# Changing a minibinder against a NifU-like protein, round by round

The target, a NifU-like protein: MQYTEKVMEHFMNPHNVGVIENPSGYGKVGNPSCGDIMEIFIKVEDNIITDVKFRTFGCASAIASSSVSTELIMGKTVDEALALTNKKVVEALGGLPPVKMHCSVLAEEAIKLAIEDYLSKKDKKEEK

The starting binder, 67 residues in three helices: RSYKELVLNYIDFIKESGLDSKSAVAAFDEFFEDLREFIESNGDDDEELLEELTELREDFKEEYLNQ

A model of the two together, with the target as the first chain:
Amino acid sequence: MQYTEKVMEHFMNPHNVGVIENPSGYGKVGNPSCGDIMEIFIKVEDNIITDVKFRTFGCASAIASSSVSTELIMGKTVDEALALTNKKVVEALGGLPPVKMHCSVLAEEAIKLAIEDYLSKKDKKEEK
Amino acid sequence: RSYKELVLNYIDFIKESGLDSKSAVAAFDEFFEDLREFIESNGDDDEELLEELTELREDFKEEYLNQ
């Protein structure tokens, strides 16, 4: 299996690893049987993502996809981050092996879940 | 950063994660297989290194499966 230099850079030195204790939104994807588990934490202020943290357990592709995705959405609006696609993740990494493409999809899904979590909490707050 | 150090750091990362034994073993196995393939494709795969890394893998799995 061959990974790009960009994938290996993120695998060896991932960016934004950690948790946010009281996040604006939280997303978790993956299952124990596949070995890949991704958690994404976001902080949102004035419709802007001001902080992003992740924890990812699994292969190099999963770790790199999460790491680069946090960089792609940092400083973006909620709508811009929601529009992130797995294709953009793969492009930022310079490509992924065909058998690992699902890791970019997991990263997209984790981010969508974190944003949806934020939006659901925001809607409840506004109703009250 | 050495390959052994990378494996030891990842083991610590998994231990701090709160994953159950099955999830922890699956995550480590995927990480280890990718790392082993990378080492071999880079030509860094001397037998002493690979044996040492395999022992770390077996020690980790034994610890988690005996919970």

The target site included a helical, hydrophobic patch (Met8, Phe11, Met12, Ala60, Ile63), a strand surface around Phe57, and loops carrying Tyr3, Gly35, Asp36, Gly58 and Cys59. The binder met it mainly with helices 1 and 2. Nothing was measured in a lab; structures and outcomes alike were computed predictions. In each round, a script made changes to the running best.

## Round 1: Leu6Arg/Phe38Tyr

For the Leu6Arg/Phe38Tyr variant, predicted binding improved, and it became the running best. In helix 1, Leu6 had rested against target Met12. Arg6 kept that contact and added hydrogen bonds to the backbone of target Phe11 and Met12, a natural role for a long hydrogen-bond donor. In helix 2, Tyr38 retained the contact with target Met8 and also reached Met12. Either change could have supplied the gain.

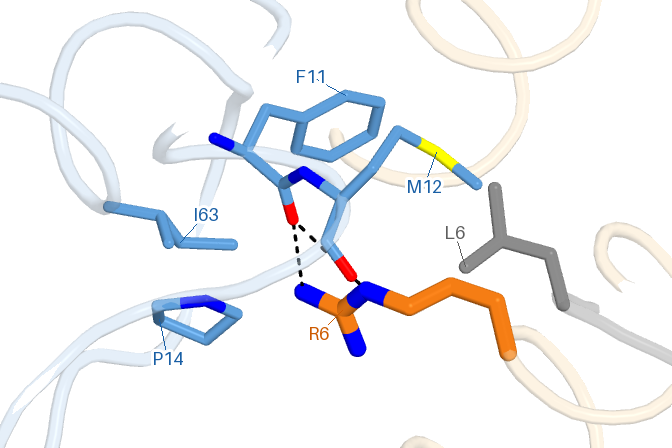
Leu6Arg near target Phe11, Met12 and Pro14, with the old side chain gray, the new one orange and target residues blue. Here and below, any dashes link polar atoms that lie close in one sampled model; the text counts only contacts that most of the models share.

## Round 2: Ala27Thr/Phe31Tyr/Asp34Phe

Ala27Thr/Phe31Tyr/Asp34Phe brought a large predicted impairment and was discarded. Along helix 2, Ala27 had touched target Phe57, Phe31 had met target Phe11, and Asp34 had hydrogen-bonded to target Tyr3 and the Ala60 backbone. Phenylalanine cannot make those bonds, which may have mattered, but the variant could not be placed reliably on the target.

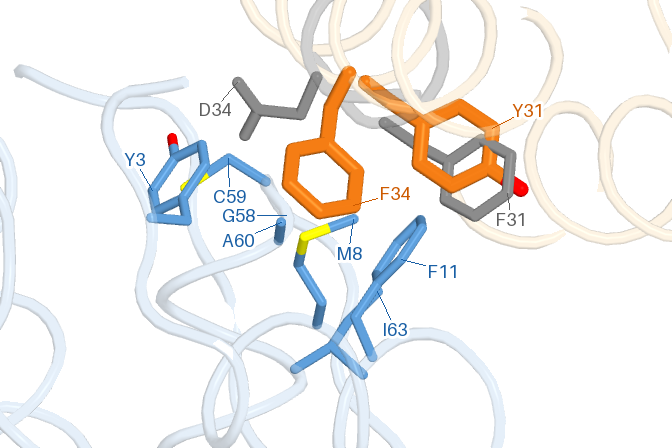
Asp34Phe and Phe31Tyr with target Tyr3, Phe11 and Ala60.

## Round 3: Ser2Ala/Ala27Lys/Phe31Asp

Compared with the running best, Ser2Ala/Ala27Lys/Phe31Asp showed a large loss of predicted affinity and was dropped. Its binding geometry was uncertain. Binder Ser2 had only grazed target Met12, so the likelier trouble was putting charges where Ala27 and Phe31 had faced the target's Phe57 and Phe11 rings.

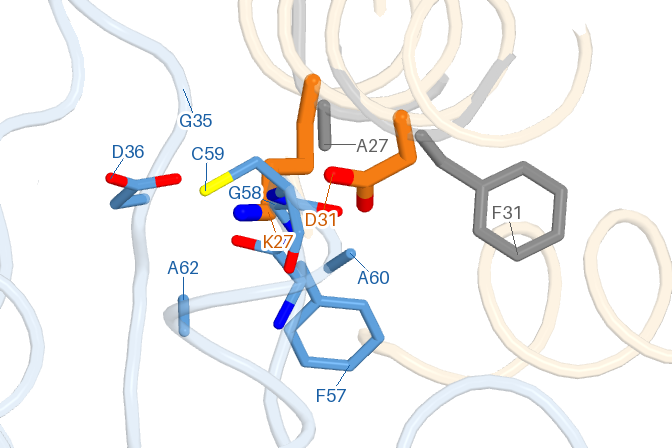
Ala27Lys and Phe31Asp, laid onto the earlier design's pose, near target Asp36, Phe57 and Gly58.

## Round 4: Leu19Trp/Tyr38Phe

The predicted effect of Leu19Trp/Tyr38Phe was detrimental, so neither was kept. In the loop after helix 1, Trp19 preserved the leucine's contact with target Phe57 and added Ile37. Phe38 touched target Met8 and Met12, just as the tyrosine had. These contacts did not explain the decline.

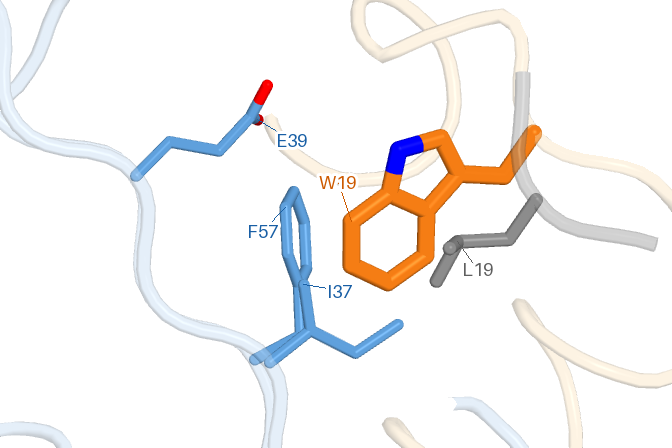
Leu19Trp beside target Ile37, Glu39 and Phe57.

## Round 5: Tyr10Asn/Asp34Val

With Tyr10Asn/Asp34Val, the modelled interaction was undermined, and the running best stood. Tyr10 in helix 1 had hydrogen-bonded to the target's Gly58 backbone, which the shorter asparagine hardly reached. Val34 sat against target Met8, Phe11 and Ala60 but lacked the aspartate's hydrogen bonds. Other contacts shifted, including a new salt bridge from binder Glu16 to target Arg55, apparently without making up the loss.

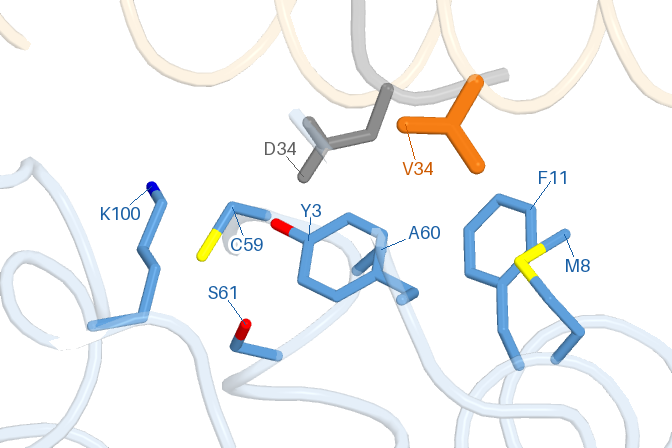
Asp34Val among target Tyr3, Met8, Phe11 and Ala60.

## Round 6: Glu30Phe/Phe31Ile

For Glu30Phe/Phe31Ile, predicted binding deteriorated, and the pair was rejected. In helix 2, Glu30 had lain against target Gly58 and Cys59, close to the like charge of Asp36. Phe30 removed that charge and touched target Gly35 and Cys59. Ile31 still met target Phe11, but binder Tyr38 lost target Met12. A branched side chain at 31 may have fitted less well than the flat ring, though it was not tested alone.

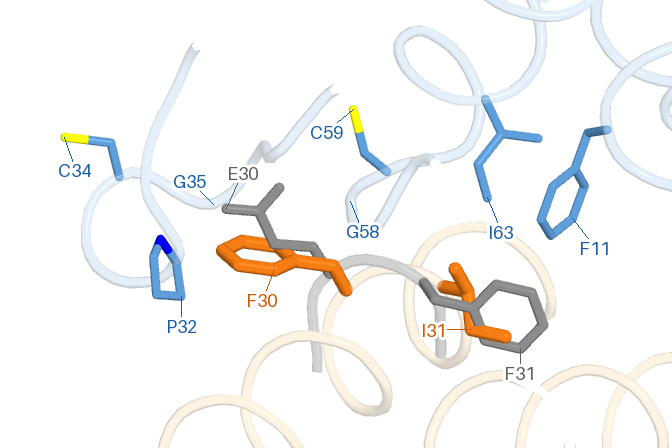
Glu30Phe and Phe31Ile with target Phe11, Gly35 and Cys59.

## Round 7: Glu16Thr/Glu30Tyr

Glu16Thr/Glu30Tyr was a predicted wash and was not carried forward. Glu16 in helix 1 had skimmed target Arg55, whereas Thr16 hydrogen-bonded to it through its own backbone. Tyr30 covered target Gly35, Gly58 and Cys59. An aromatic ring thus seemed tolerable at 30, casting more suspicion on Ile31 in round 6.

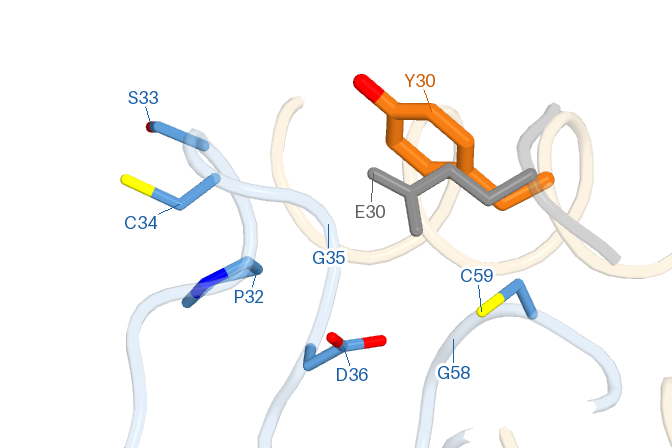
Glu30Tyr near target Gly35, Asp36, Gly58 and Cys59.

## Round 8: Phe13Gln/Ala26Leu

Against the running best, Phe13Gln/Ala26Leu gained predicted affinity, and both changes were kept. Phe13 in helix 1 had spanned target Val17, Arg55 and Phe57, while Gln13 touched only Phe57. In helix 2, Leu26 reached target Gly35, where alanine had made no lasting contact. Binder Tyr10, Leu19 and Phe31 also picked up target Phe57, Ile37 and Ile63, respectively. Less bulk at 13, more reach at 26, or both may have let the helices settle better.

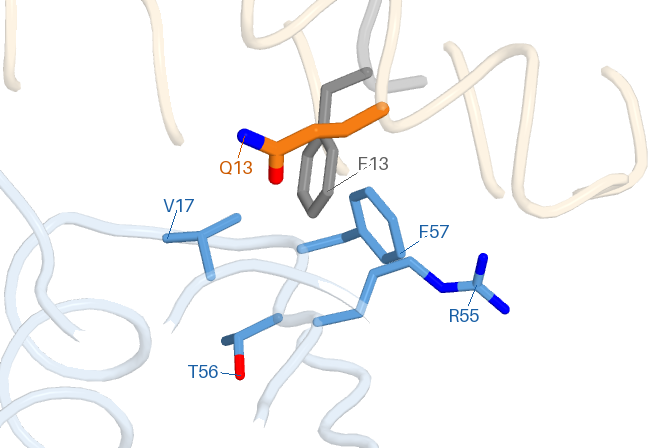
Phe13Gln beside target Val17, Arg55 and Phe57.

## Round 9: Leu19His/Phe31Val/Asp34Ser

The computed effect of Leu19His/Phe31Val/Asp34Ser was strongly detrimental, and the variant was set aside. Residue 19 left target Ile37 and Phe57 for Pro32 and Gly35, hydrogen-bonding to the latter's backbone. Val31 kept target Phe11 but lost Ile63. Ser34 merely touched target Met8, without the bonds to Tyr3 and Ala60. Binder Glu30 now paired with target Lys100, suggesting that the binder had slipped from its earlier seat.

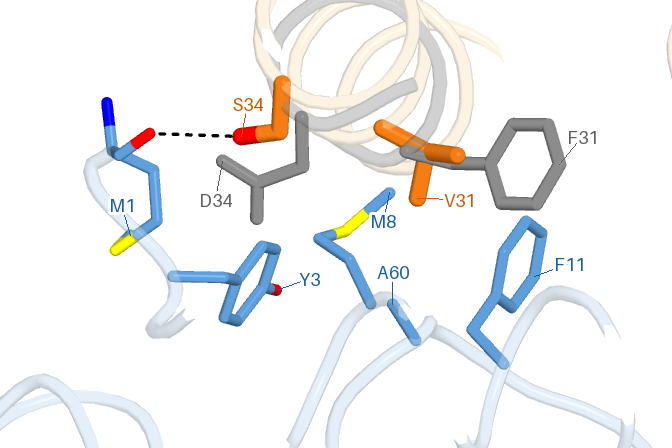
Asp34Ser and Phe31Val, with the old binder laid onto the new pose, near target Tyr3, Met8, Phe11 and Ala60.

## Round 10: Tyr10Gln/Asp34Tyr

Tyr10Gln/Asp34Tyr severely undermined the predicted interaction and was discarded. No dependable arrangement of the complex emerged. Tyr10 had leaned on target Phe57 and bonded to the Gly58 backbone, while Asp34 had bonded to target Tyr3 and Ala60. As in round 5, replacing both probably removed polar groups of just the length needed.

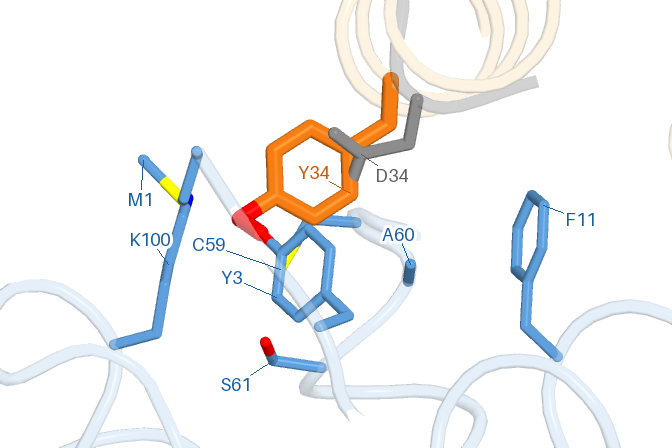
Asp34Tyr with target Tyr3, Phe11, Ala60 and Lys100.

## Round 11: Gln13Leu/Ser23Glu/Leu26His

For Gln13Leu/Ser23Glu/Leu26His, predicted binding improved, giving a new running best. Leu13 recovered target Val17 and Arg55 alongside Phe57, with less bulk than the original phenylalanine. In helix 2, Glu23 rested on target Ile37, which serine had only brushed. His26 kept target Gly35 and hydrogen-bonded to the Cys34 backbone. Binder Tyr10 traded target Phe57 for Ile63 and a bond to the Thr56 backbone. No single change could be credited.

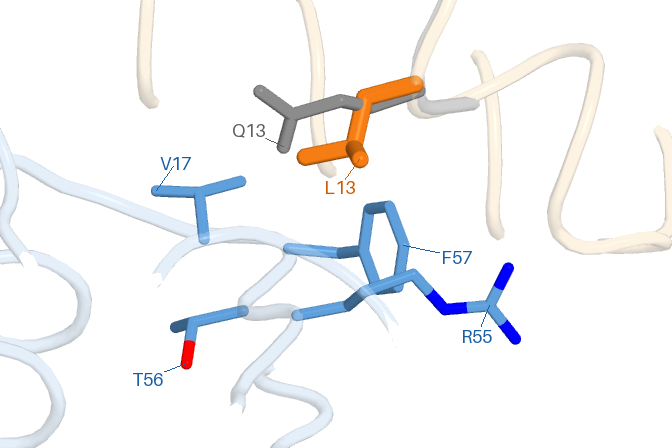
Gln13Leu against target Val17, Arg55 and Phe57.

## Round 12: Asp20Ser/Tyr38His/Tyr64Lys

Asp20Ser/Tyr38His/Tyr64Lys was a predicted improvement, and all three were carried forward. His38 lay against target Met8 and Met12, as tyrosine had. Binder positions 20, in a loop, and 64, in helix 3, had no stable target contact before or after. The contacts left this gain unexplained.

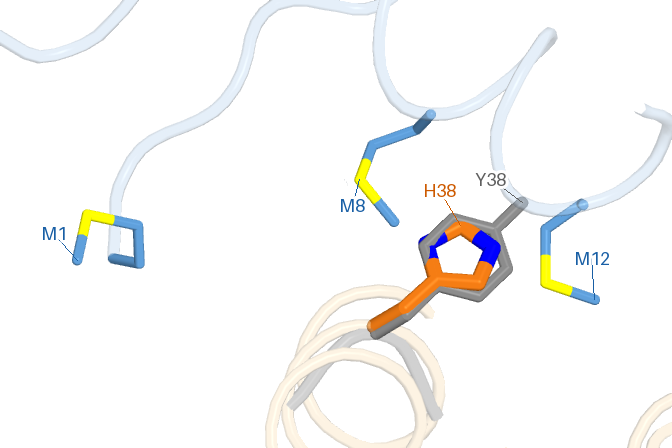
Tyr38His beside target Met1, Met8 and Met12.

## Round 13: Tyr3Asp/Arg6His/Glu37Ile

Relative to the running best, Tyr3Asp/Arg6His/Glu37Ile showed a steep loss of predicted affinity and was rejected. The binder's own Tyr3, in helix 1, had covered target Met12, which aspartate scarcely reached. His6 kept the backbone bond to target Phe11 but lost the bond to Met12 and the arginine's contact with Pro14. In helix 2, Ile37 gave up a bond to the target's Met1 backbone. Each of these losses could have contributed.

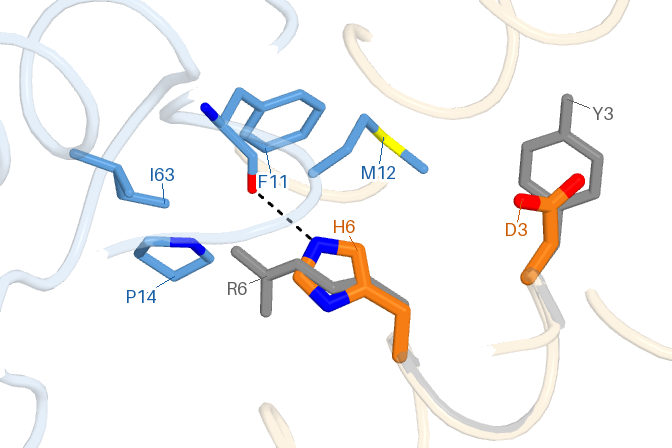
Arg6His and Tyr3Asp near target Phe11, Met12 and Pro14.

## Round 14: Val25Ile/Glu30Gln/Glu37Asp

The predicted effect of Val25Ile/Glu30Gln/Glu37Asp was neutral, so the running best stayed. Gln30 replaced the like-charge pairing with a hydrogen bond to target Asp36 and also bonded to the Cys34 backbone. The shorter Asp37 lost target Met1, and position 25 in helix 2 remained off the interface. A gain and a loss may have cancelled, or neither mattered much.

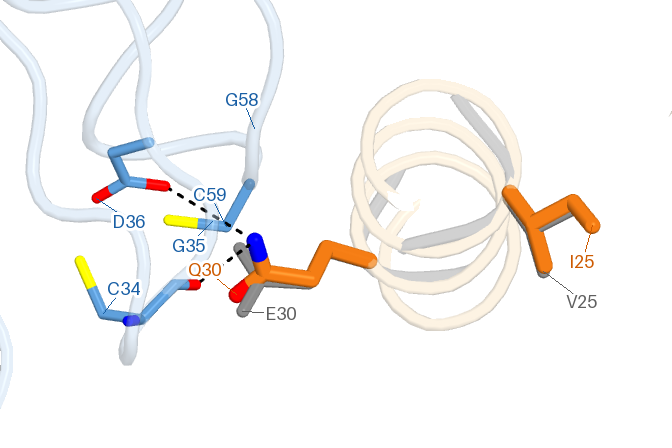
Glu30Gln and Val25Ile with target Cys34, Asp36 and Cys59.

## Round 15: Arg6Phe/Glu30His/His38Ile

With Arg6Phe/Glu30His/His38Ile, the modelled interaction was badly undermined, and none was kept. Phe6 touched target Phe11 and Met12, but its ring could not hydrogen-bond to their backbone. His30 bonded to target Asp36 and lost Cys59. Ile38 kept target Met8 but exchanged Met12 for Tyr3 and Phe11. Binder Leu35 also lost target Met12, so a loosened hold around that methionine was a plausible cause.

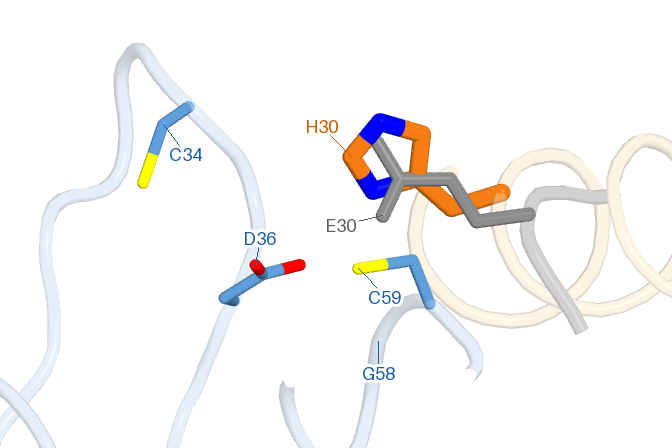
Glu30His near target Asp36, Gly58 and Cys59.

## Round 16: Ser21Ala/Ser41Glu

For Ser21Ala/Ser41Glu, predicted binding was essentially unchanged, and the pair was not adopted. Neither helix 2 serine had steadily engaged the target. Ala21 did not either, and Glu41 only grazed target Met1, consistent with both positions being peripheral.

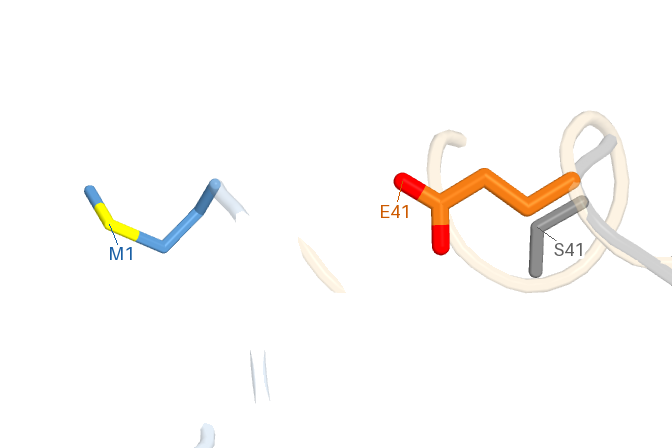
Ser41Glu beside target Met1.

## Round 17: Glu30Gln/Glu37Asp/Glu51Lys

Glu30Gln/Glu37Asp/Glu51Lys came out as a predicted wash, leaving the running best in place. Gln30 again bonded to target Asp36, Asp37 again lost the bond to target Met1, and position 51 in helix 3 stayed clear of the target. Because Glu30Gln was paired with Glu37Asp both times, its own value remained unknown.

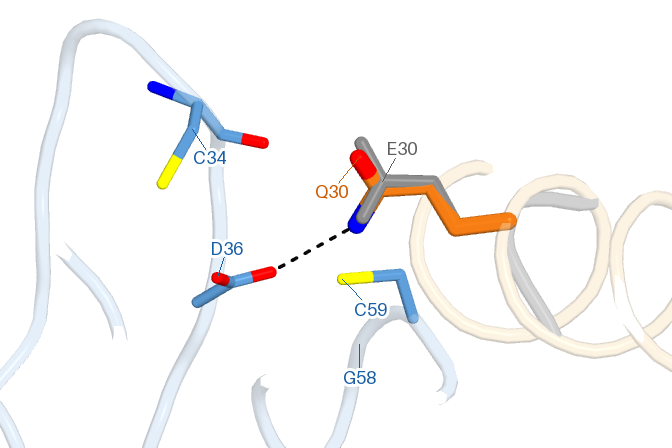
Glu30Gln with target Asp36, Gly58 and Cys59.

## Round 18: Ser17Gly/Ser41Glu

Compared with the running best, Ser17Gly/Ser41Glu showed about the same predicted affinity and was not kept. Ser17, late in helix 1, had touched target Phe57, while glycine made only glancing contact with it and Arg55. Glu41 again brushed target Met1. The serine's contact therefore seemed to contribute little.

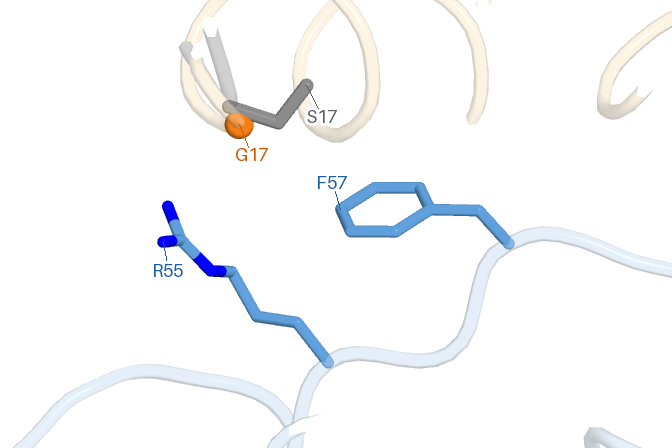
Ser17Gly near target Arg55 and Phe57.

## The best design and what the target wanted

The overall best came from round 12: RSYKERVLNYIDLIKESGLSSKEAVHAFDEFFEDLREHIESNGDDDEELLEELTELREDFKEEKLNQ

It carried Leu6Arg/Phe13Leu/Asp20Ser/Ser23Glu/Ala26His/Phe38His/Tyr64Lys and was predicted to bind far better than the start, with a confidently modelled interface.

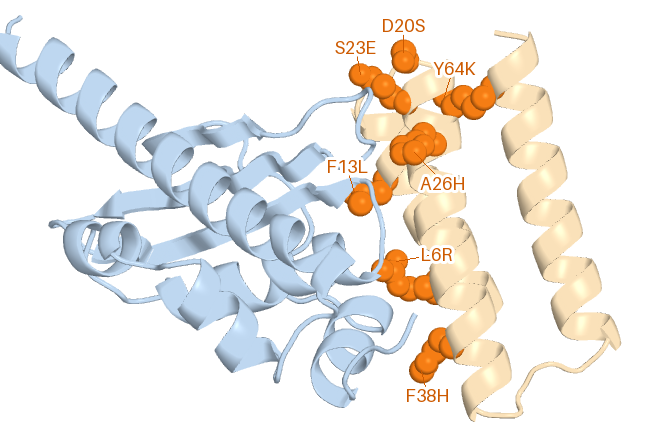
The final complex, with the target pale blue, the binder pale orange and side chains that differ from the start as orange spheres.

The predictions favored hydrogen-bonding side chains set among hydrophobic contacts, although changes always came in groups, so each position's role was inferred. The apparent binder anchors were Arg6, reaching the backbone of target Phe11 and Met12; Tyr10, reaching the backbone of target Thr56 and Gly58; and Asp34, bonding to target Tyr3 and the Ala60 backbone.

Around them, the predictions favored Phe31 against target Phe11, and aliphatic Leu13, Leu19 and small Ala27 around target Phe57. They also leaned toward a side chain at 26 long enough to reach target Gly35, and a polar ring, histidine or tyrosine, at 38 against target Met8 and Met12. Binder position 30 appeared to accept glutamate, glutamine or tyrosine, and no variant that removed its charge came out ahead.

The predictions argued against replacing binder Arg6, Tyr10, Phe31 or Asp34, since every variant that did so fared worse. They also disfavored designs with charges facing the target's phenylalanines, a ring at binder position 19, or hydrophobic bulk in place of the anchors' hydrogen bonds.